# Mutating an antibody against UPF0102 protein CMM74_00840

The target, UPF0102 protein CMM74_00840 from Alphaproteobacteria: MALSVGKKEYRARYQAWQFGLIAEGLAALMLRLKGYRILARRFRTPSGEIDLAAGRDRTVAFLEVKARSNFTAAAAVTATQHRRIERAAELFLAQYPKFHGFDYHFDLVAVMPWRLPRHLPDAWRQDM

The starting antibody Fv: VH: EVQLVESGGGLVQPGGSLRLSCAASGFTISDHSIHWVRQAPGKGLEWVAYIDVGFRLISYADSVKGRFTISADTSKNTAYLQMNSLRAEDTAVYYCARDKKYDDDSGDVLIVDALEYWGQGTLVTVSS VL: DIQMTQSPSSLSASVGDRVTITCRASQSIGNFLAWYQQKPGKAPKLLIYSATSLQSGVPSRFSGSRSGTDFTLTISSLQPEDFATYYCQQNFGETSTFGQGTKVEIK

Predicted complex (target, then binder):
């Protein structure tokens, strides 16, 4: 069966989408095992988005989940991605005053095939 | 099954002290917020205080601030309300209540602060 | 503190009537509003959370809506078991507040 270039791209995108959902689920489970309470999933705003927000012990972690073939690729978060996450975090905090007194940090969760997920706390800092 | 059982109510003189207990079963108290809500005879509901052990959050209504102390003992899965300097206007049925369980995959934000489970209440009477 | 102004304080209605109860918040609270039913001698029961979401086990004749800082509980067809007092509660601020309550009496 010969597949067109469009059909190959469609299947690759669908498989990537499914892998991202599995990766997010694995990240959330790992965070719960670490004692975090999941506060939001796929929190979207006009100016940015957050894959996961989780809280514990007067701390809110805003997390990016990267599903890649290796750790180096998963750990590479661009300045544009940083700013999008930071903007969404500002909007999240504006809507939930109970967290205004909390410490905030921006984390990465790297999910790779055939490996346990890796949580990198405080992977970048908000410069403002 | 989720249950909350209040105890420790009774008759006390003005200026006296009383400690209420809220024994929880069917869930882990540190995964939720526990609230105290009171209702004076023939009157409406008045929120008193809450504790969220997992976030390390405590809050009080202005009417009780400085006189009441909310606490929790996670080893006993029990919340407490220490009431000092009691006044006639503190006469009420005191309910403890638990926040609603977060729903996975139901939307962008999983924070629900509504009071899903309530105890039967314990009566506190402050009179000479 | 955020004030919740609930109206009416009481109402009388017949079985089958559409009943509407309102709460107004003194400032924006988003969707952080819950509705409770309380029968005499009993603890309150959660009906609506997040302003519009129906609690599990609550009949579909109950619904909640929001317009800005105005919130409404509607009972589409009043039943004899709906005779009770109803309260709204805001959970947005660091403190929480209840409305004054609405007693629903059946004619």
């Amino acid at each position: 069966m010969a597949l067109s270039v469009g059909k190959k791209e469609y299947r690759a995108r669908y498989q990537a989408w499914q892998f991202g959902l599995i990766a997010e689920g694995l990240a959330a489970l790992m965070l719960r095992l670490k004692g975090y309470r999941i506060l939001a999933r796929r929190f979207r705003t006009p100016s940015g988005e957050i894959d996961l927000a989780a809280g514990r012990d007067r701390t809110v972690a805003f997390l990016e989940v990267k599903a890649r073939s290796n750790f180096t690729a998963a750990a590479a978060v661009t300045a544009t991605q940083h700013r999008r996450i930071e903007r969404a975090a500002e909007l999240f905090l504006a809507q939930y005053p109970k967290f205004h007194g909390f410490d905030y940090h921006f984390d990465l969760v790297a999910v790779m095939p055939w490996r346990l997920p890796r949580h990198l706390p405080d992977a970048w800092r908000q410069d403002m | 099954e989720v249950q909350l059982v209040e105890s420790g109510g009774g008759l006390v003189q003005p200026g006296g002290s009383l400690r209420l207990s809220c024994a929880a079963s069917g869930f882990t108290i540190s995964d939720h917020s526990i609230h105290w809500v009171r209702q004076a005879p023939g009157k409406g509901l008045e929120w008193v205080a809450y504790i969220d052990v997992g976030f390390r959050l405590i809050s009080y209504a202005d009417s009780v601030k400085g006189r009441f102390t909310i606490s929790a003992d996670t080893s006993k899965n029990t919340a407490y309300l220490q009431m000092n300097s009691l006044r006639a206007e503190d006469t009420a049925v005191y309910y403890c209540a638990r926040d609603k369980k977060y729903d996975d995959d139901s939307g962008d934000v999983l924070i629900v602060d509504a009071l899903e489970y309530w105890g039967q209440g314990t009566l506190v009477t402050v009179s000479s | 503190d955020i004030q919740m102004t609930q109206s009416p304080s009481s109402l009388s209605a017949s079985v089958g009537d559409r009943v509407t109860i309102t709460c107004r918040a003194s400032q924006s609270i988003g969707n952080f509003l819950a509705w409770y039913q309380q029968k005499p001698g009993k603890a309150p029961k959660l009906l609506i959370y997040s302003a519009t979401s129906l609690q599990s086990g609550v009949p579909s004749r109950f619904s909640g809506s929001r317009s800005g800082t105005d919130f409404t509980l509607t009972i589409s067809s009043l039943q004899p078991e709906d005779f009770a007092t109803y309260y709204c509660q805001q959970n947005f601020g660091e403190t929480s507040t209840f409305g004054q309550g609405t007693k629903v009496e059946i004619k």

The target site spans strands and loops bearing Arg37, Leu39, Arg41 and Asp57, and a neighbouring stretch from Gln95 to Phe102. All structures and outcomes here are predicted by a model, not measured.

Antibody residues are marked heavy or light and numbered sequentially along each chain; unmarked residues are the target's. Each candidate is compared with its parent, the best design so far.

## Candidate 1

Q: Heavy His32 grazes Arg37, and light Phe92 rests on Pro97. What do heavy H32G and light F92L do?

A: Predicted binding is essentially unchanged, and the parent stays. Glycine still grazes Arg37 and leucine covers Pro97, suggesting that neither ring is essential.

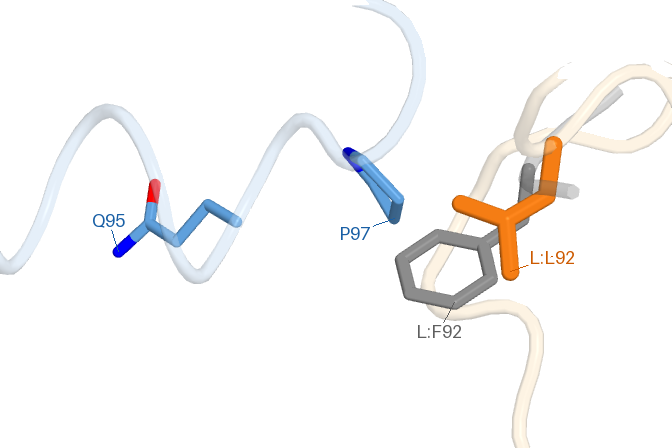
Light F92L near Gln95 and Pro97, with the old side chain gray, the new one orange and target residues blue. These views use one predicted model apiece and draw its polar contacts as dashes; a bond that most other predictions lack is treated as absent in the text.

## Candidate 2

Q: Heavy His32 brushes Arg37, and heavy Leu57 lies against Phe102. How do heavy H32W and L57W fare?

A: The candidate ranks far worse. No reliable pose emerges, so crowding by the bulky tryptophans is only a guess.

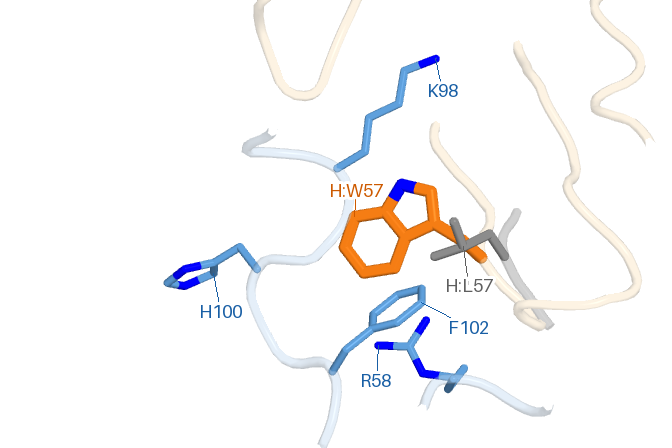
Heavy L57W near Arg58, Lys98 and Phe102.

## Candidate 3

Q: Heavy Tyr102 leans on Arg37; heavy Asp108 contacts Phe43 and shares a backbone hydrogen bond with Arg41. What follows from heavy Y102E and D108T?

A: Predicted binding is improved, making this the parent. Threonine keeps the backbone bond and contacts Arg42, glutamate finds no steady partner, and heavy Ile111 leaves Phe92. Threonine's packing or glutamate's long-range attraction to this arginine-rich surface may help.

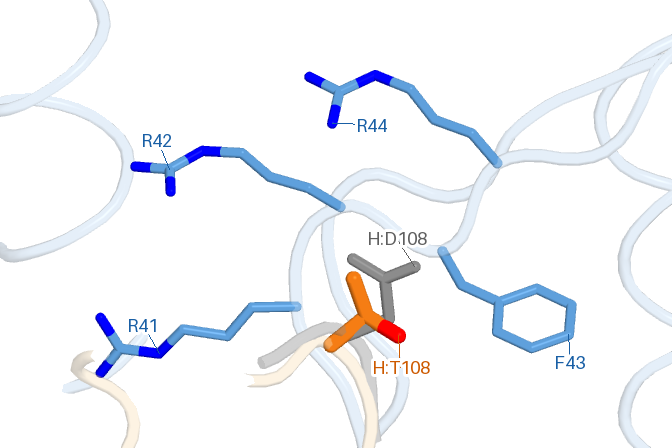
Heavy D108T near Arg41, Arg42 and Phe43.

## Candidate 4

Q: Heavy Phe55 nestles among Arg37, Leu39, Gly55, Arg56, Phe99 and Phe102; light Phe32 meets Tyr96. What about heavy F55W with light F32V?

A: Predicted binding is sharply reduced, and the complex cannot be modelled confidently. Tryptophan may overfill the pocket, or valine may fall short of Tyr96.

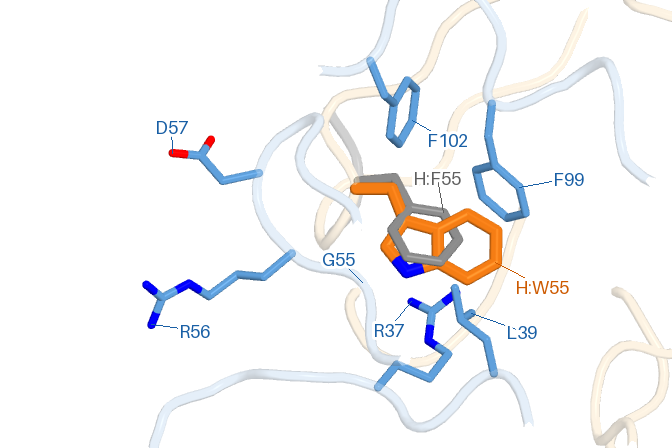
Heavy F55W among Arg37, Leu39, Phe99 and Phe102.

## Candidate 5

Q: Heavy Glu102 and heavy Gly107 lack steady contacts; heavy Leu110 lies on Ile38 and Leu39, bonding to the latter's backbone. What do heavy E102Y, G107S and L110V do?

A: Predicted affinity is lower. Tyrosine has no steady partner, serine skims Arg41 and Arg42, and valine only grazes Leu39 and Tyr96, without the backbone bond. Neighbouring residues also lose packing, so the shorter, branched valine may loosen CDR-H3.

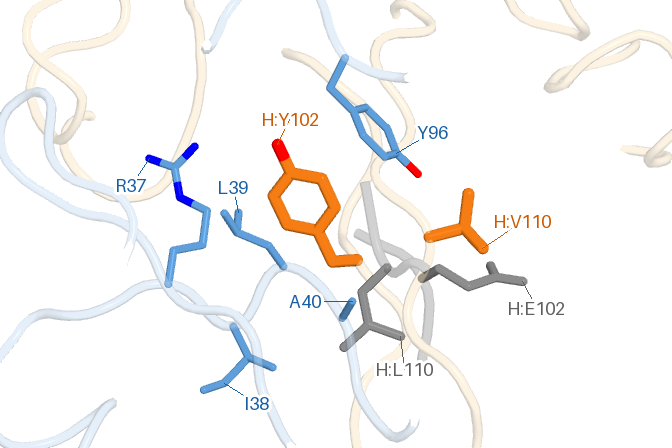
Heavy L110V and E102Y with Arg37, Ile38 and Leu39.

## Candidate 6

Q: Heavy Asp104 forms a salt bridge with Arg41, and heavy Val109 contacts Phe43 and Tyr96. How do heavy D104M and V109I compare?

A: The candidate ranks about level and is not kept. Methionine lies against Ile38 and Arg41, its backbone bonding to Arg41. That may offset losing the salt bridge, the Tyr96 contact and heavy Thr108's packing against Arg42.

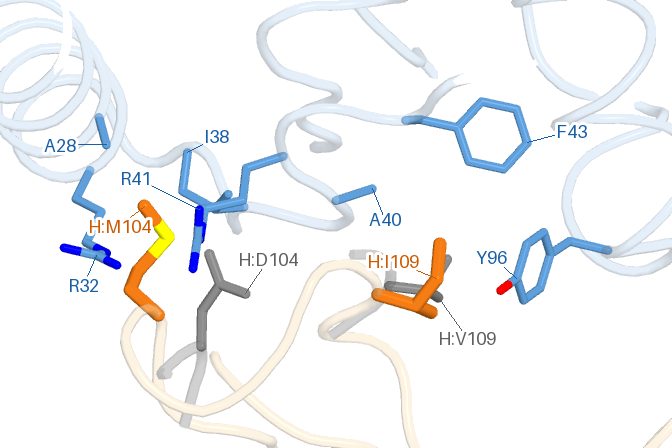
Heavy V109I and D104M with Ile38, Arg41, Phe43 and Tyr96.

## Candidate 7

Q: Heavy Phe55 occupies the pocket by Phe102, heavy Asp104 pairs with Arg41, and heavy Thr108 contacts Arg41 and Arg42. What happens with heavy F55H, D104N and T108N?

A: Predicted affinity is much lower, with no trustworthy pose to inspect. Polar histidine in a largely hydrophobic pocket and the removal of aspartate's charge are plausible causes.

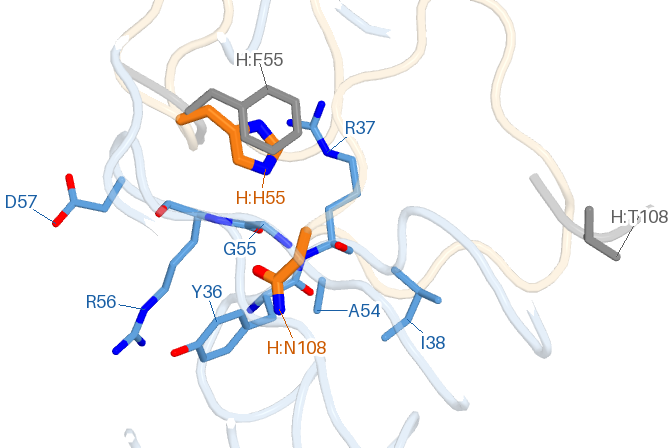
Heavy F55H and T108N laid onto the parent's pose, with Arg37, Gly55 and Asp57.

## Candidate 8

Q: Heavy Phe55 reaches Leu39 and Phe99 within its pocket, and light Phe92 covers Pro97. What about heavy F55L with light F92Y?

A: This candidate ranks better and becomes the parent. Leucine contacts fewer residues, retaining Arg37, Gly55, Phe102 and the backbone bond with Arg58. Tyrosine stays on Pro97, and heavy Asp104's backbone gains a bond to Arg41. Leucine may fit more easily than a ring, but tyrosine could equally be responsible.

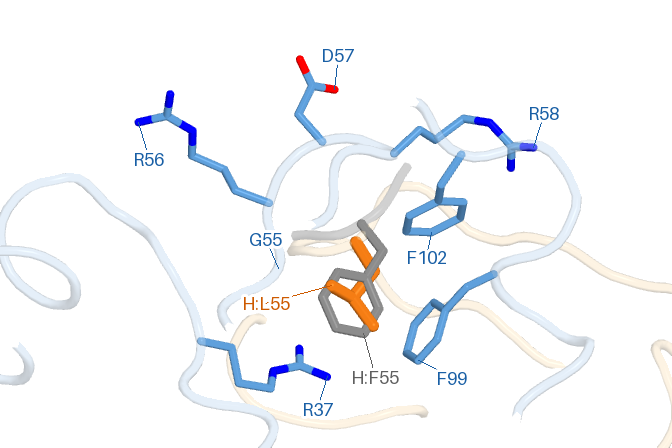
Heavy F55L among Arg37, Gly55, Arg58 and Phe102.

## Candidate 9

Q: Heavy His32 skims Arg37, heavy Leu57 meets Lys98 and Phe102, and heavy Val109 contacts Phe43 and Tyr96. What do heavy H32Y, L57S and V109I do?

A: Predicted binding is reduced. Tyrosine and isoleucine preserve the old contacts, but serine merely brushes Arg58, Lys98 and Phe102, and heavy Asp104 loses its backbone bond. Lost hydrophobic cover over Phe102 is a likely cause.

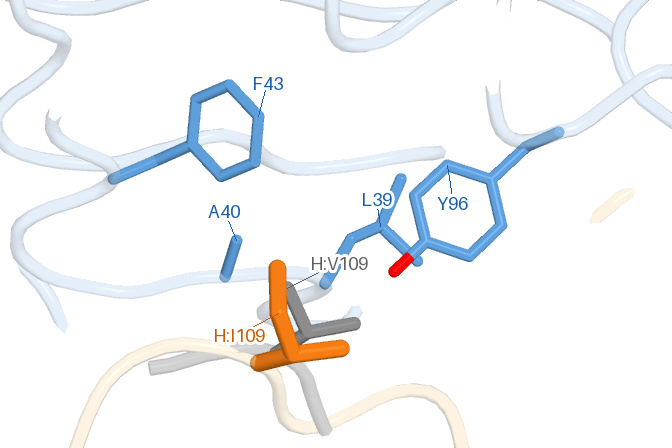
Heavy V109I near Phe43 and Tyr96.

## Candidate 10

Q: Heavy Ser30's backbone bonds to Arg37, heavy Ile111 contacts Leu39, Tyr96 and Phe99, and heavy Asp113 pairs with Lys98. How do heavy S30P, I111V and D113G fare?

A: The design ranks worse. Proline keeps the bond, valine retains only Leu39, and glycine releases Lys98, which bonds to light Gly93. Other CDR-H3 contacts with Arg41 and Phe43 disappear, suggesting that the smaller side chains unsettle the loop.

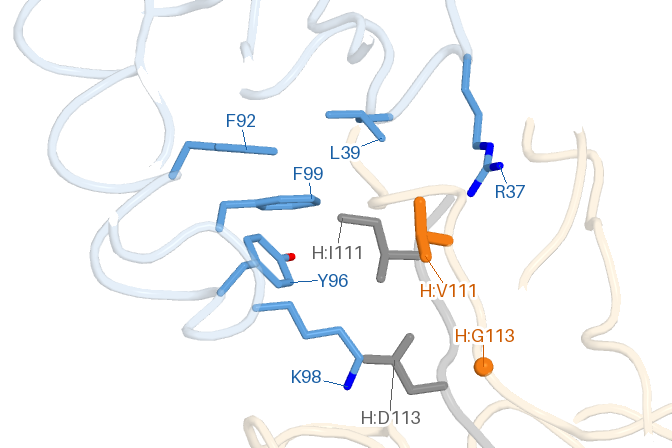
Heavy I111V and D113G with Leu39, Tyr96, Lys98 and Phe99.

## Candidate 11

Q: Heavy Gly107 grazes Arg41, heavy Asp113 forms a salt bridge with Lys98, and light Gly30 has no steady contact. What follows from heavy G107A and D113Q with light G30N?

A: Predicted affinity is higher, and all three carry forward. Glutamine lies against Lys98, which gains hydrogen bonds with light Asn91 and light Gly93. The backbones of heavy Ala107 and heavy Asp105 bond to Arg41, and light Asn30 brushes Gln95. The added bonds may outweigh losing the salt bridge and heavy Val109's contact with Tyr96.

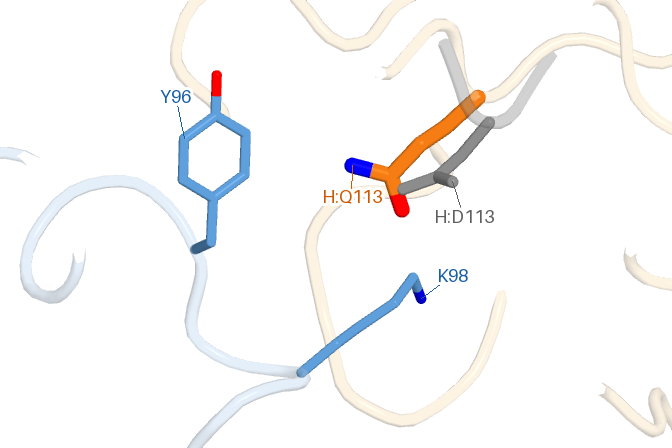
Heavy D113Q near Tyr96 and Lys98.

## Candidate 12

Q: Heavy Ser30's backbone and heavy Asp52's carboxylate hold Arg37, while heavy Gly54 bonds to Asp57's backbone. What do heavy S30R, D52N and G54Y do?

A: Predicted binding is greatly reduced. Tyrosine keeps the backbone bond and leans on Arg37, but the new arginine and asparagine lack steady contacts, and heavy Leu55 loses Arg37. Dismantling the network around Arg37 probably explains the drop.

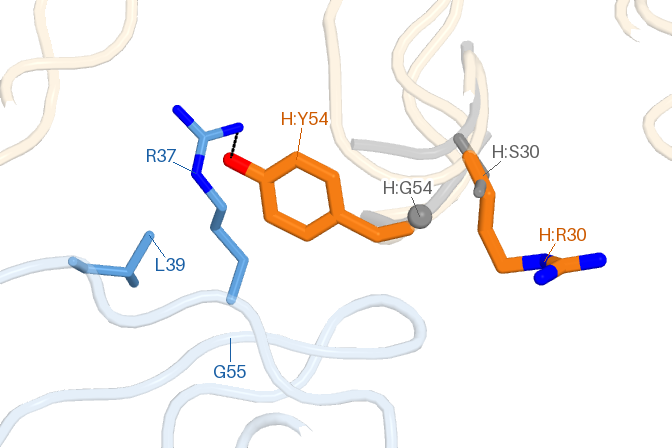
Heavy G54Y and S30R with Arg37, Leu39 and Gly55.

## Candidate 13

Q: Heavy Ser30 bonds to Arg37, while heavy Gln113 and light Asn91 engage Lys98. What about heavy S30Y and Q113D with light N91D?

A: Predicted binding is about unchanged, so the parent remains. Tyrosine keeps the Arg37 bond and adds packing and a hydrogen bond at Gly35. Lys98 regains its salt bridge but loses both light-chain bonds, so the changes may cancel.

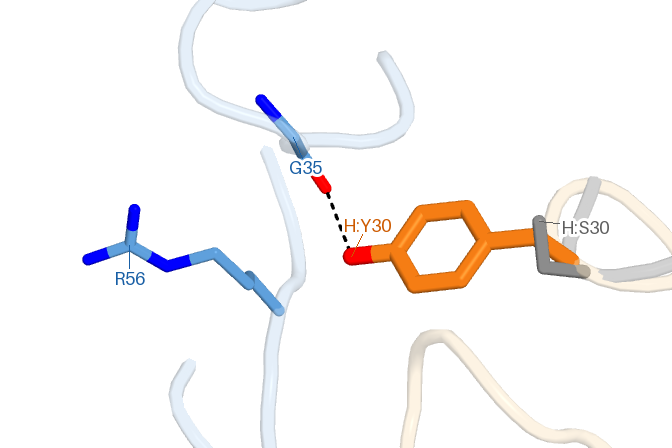
Heavy S30Y near Gly35 and Arg56.

## Candidate 14

Q: Heavy Lys101 sits near the like-charged Arg37, heavy Ile111 contacts Leu39, Tyr96 and Phe99, and light Tyr92 covers Pro97. How do heavy K101R and I111Y with light Y92W compare?

A: They rank alongside the parent, which stays. Arginine rests against Arg37, still like-charged; tyrosine and tryptophan keep the old packing and bond to the backbones of Leu39 and Gln95, respectively. Lys98 gains contacts too, but packing lost from heavy Val109 on Phe43 and heavy Leu110 on Leu39 may offset this.

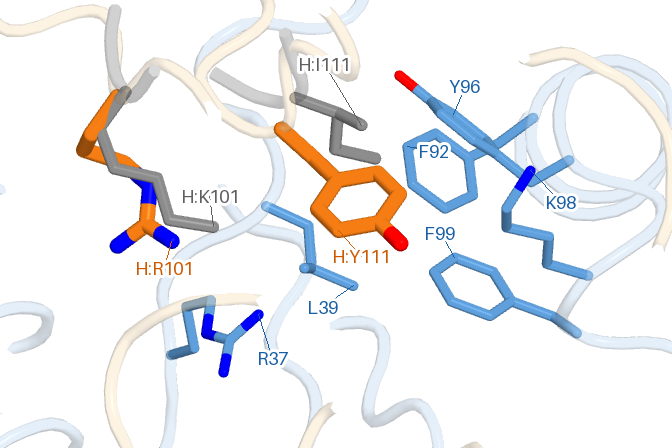
Heavy I111Y and K101R with Arg37, Leu39, Tyr96 and Phe99.

## Candidate 15

Q: Heavy Asp52 pairs with Arg37, heavy Asp104's backbone bonds to Arg41, and heavy Leu110 covers Ile38 and Leu39. What happens with heavy D52T, D104P and L110D?

A: The candidate ranks far worse. Proline and the new aspartate keep their backbone bonds, but leucine's packing vanishes and threonine scarcely reaches Arg37, which pairs with heavy Asp99 instead. Heavy Arg56 also loses its salt bridge to Asp57. Disrupted charge pairing and a charge on a hydrophobic patch may both contribute.

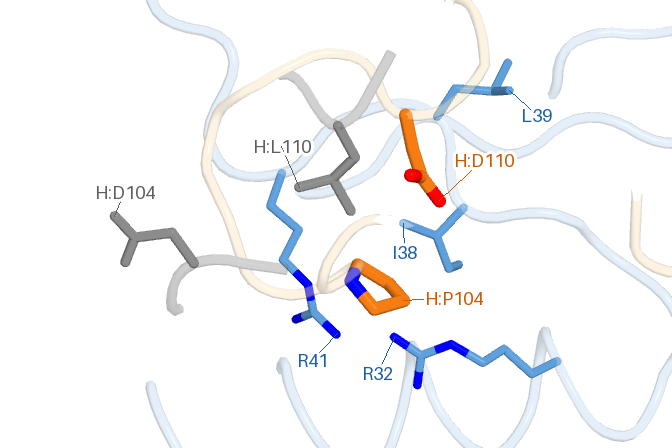
Heavy L110D and D104P with Ile38, Leu39 and Arg41.

## The best design

Candidate 11 is the overall best and ranks far better than the start, with a confidently predicted interface. It carries heavy F55L, Y102E, G107A, D108T and D113Q, plus light G30N and F92Y.

Its sequence: VH: EVQLVESGGGLVQPGGSLRLSCAASGFTISDHSIHWVRQAPGKGLEWVAYIDVGLRLISYADSVKGRFTISADTSKNTAYLQMNSLRAEDTAVYYCARDKKEDDDSATVLIVQALEYWGQGTLVTVSS VL: DIQMTQSPSSLSASVGDRVTITCRASQSINNFLAWYQQKPGKAPKLLIYSATSLQSGVPSRFSGSRSGTDFTLTISSLQPEDFATYYCQQNYGETSTFGQGTKVEIK

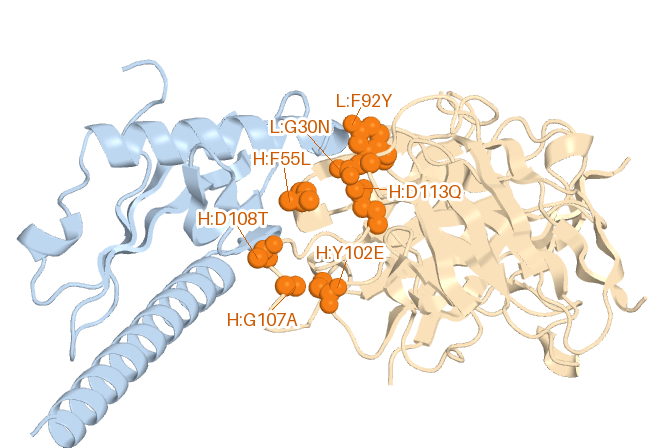
The final complex, with the target pale blue, the antibody pale orange and side chains changed from the start as orange spheres.

## What this target wants

Mutations always came in groups, so individual preferences are inferences. The predictions favor aspartate at heavy 52 to pair with Arg37, and leucines at heavy 55, 57 and 110 to cover Phe102, Ile38 and Leu39. Heavy 111 suits isoleucine or tyrosine, while light 92 accepts several sizeable side chains over Pro97. They also favor CDR-H3 backbone bonds to Arg41 and polar partners for Lys98, where a salt bridge appears optional.

The predictions argue against removing heavy Asp52's charge, placing tryptophan or histidine at heavy 55, using tryptophan or serine at heavy 57, shortening heavy 110 or 111, and putting an acid at heavy 110.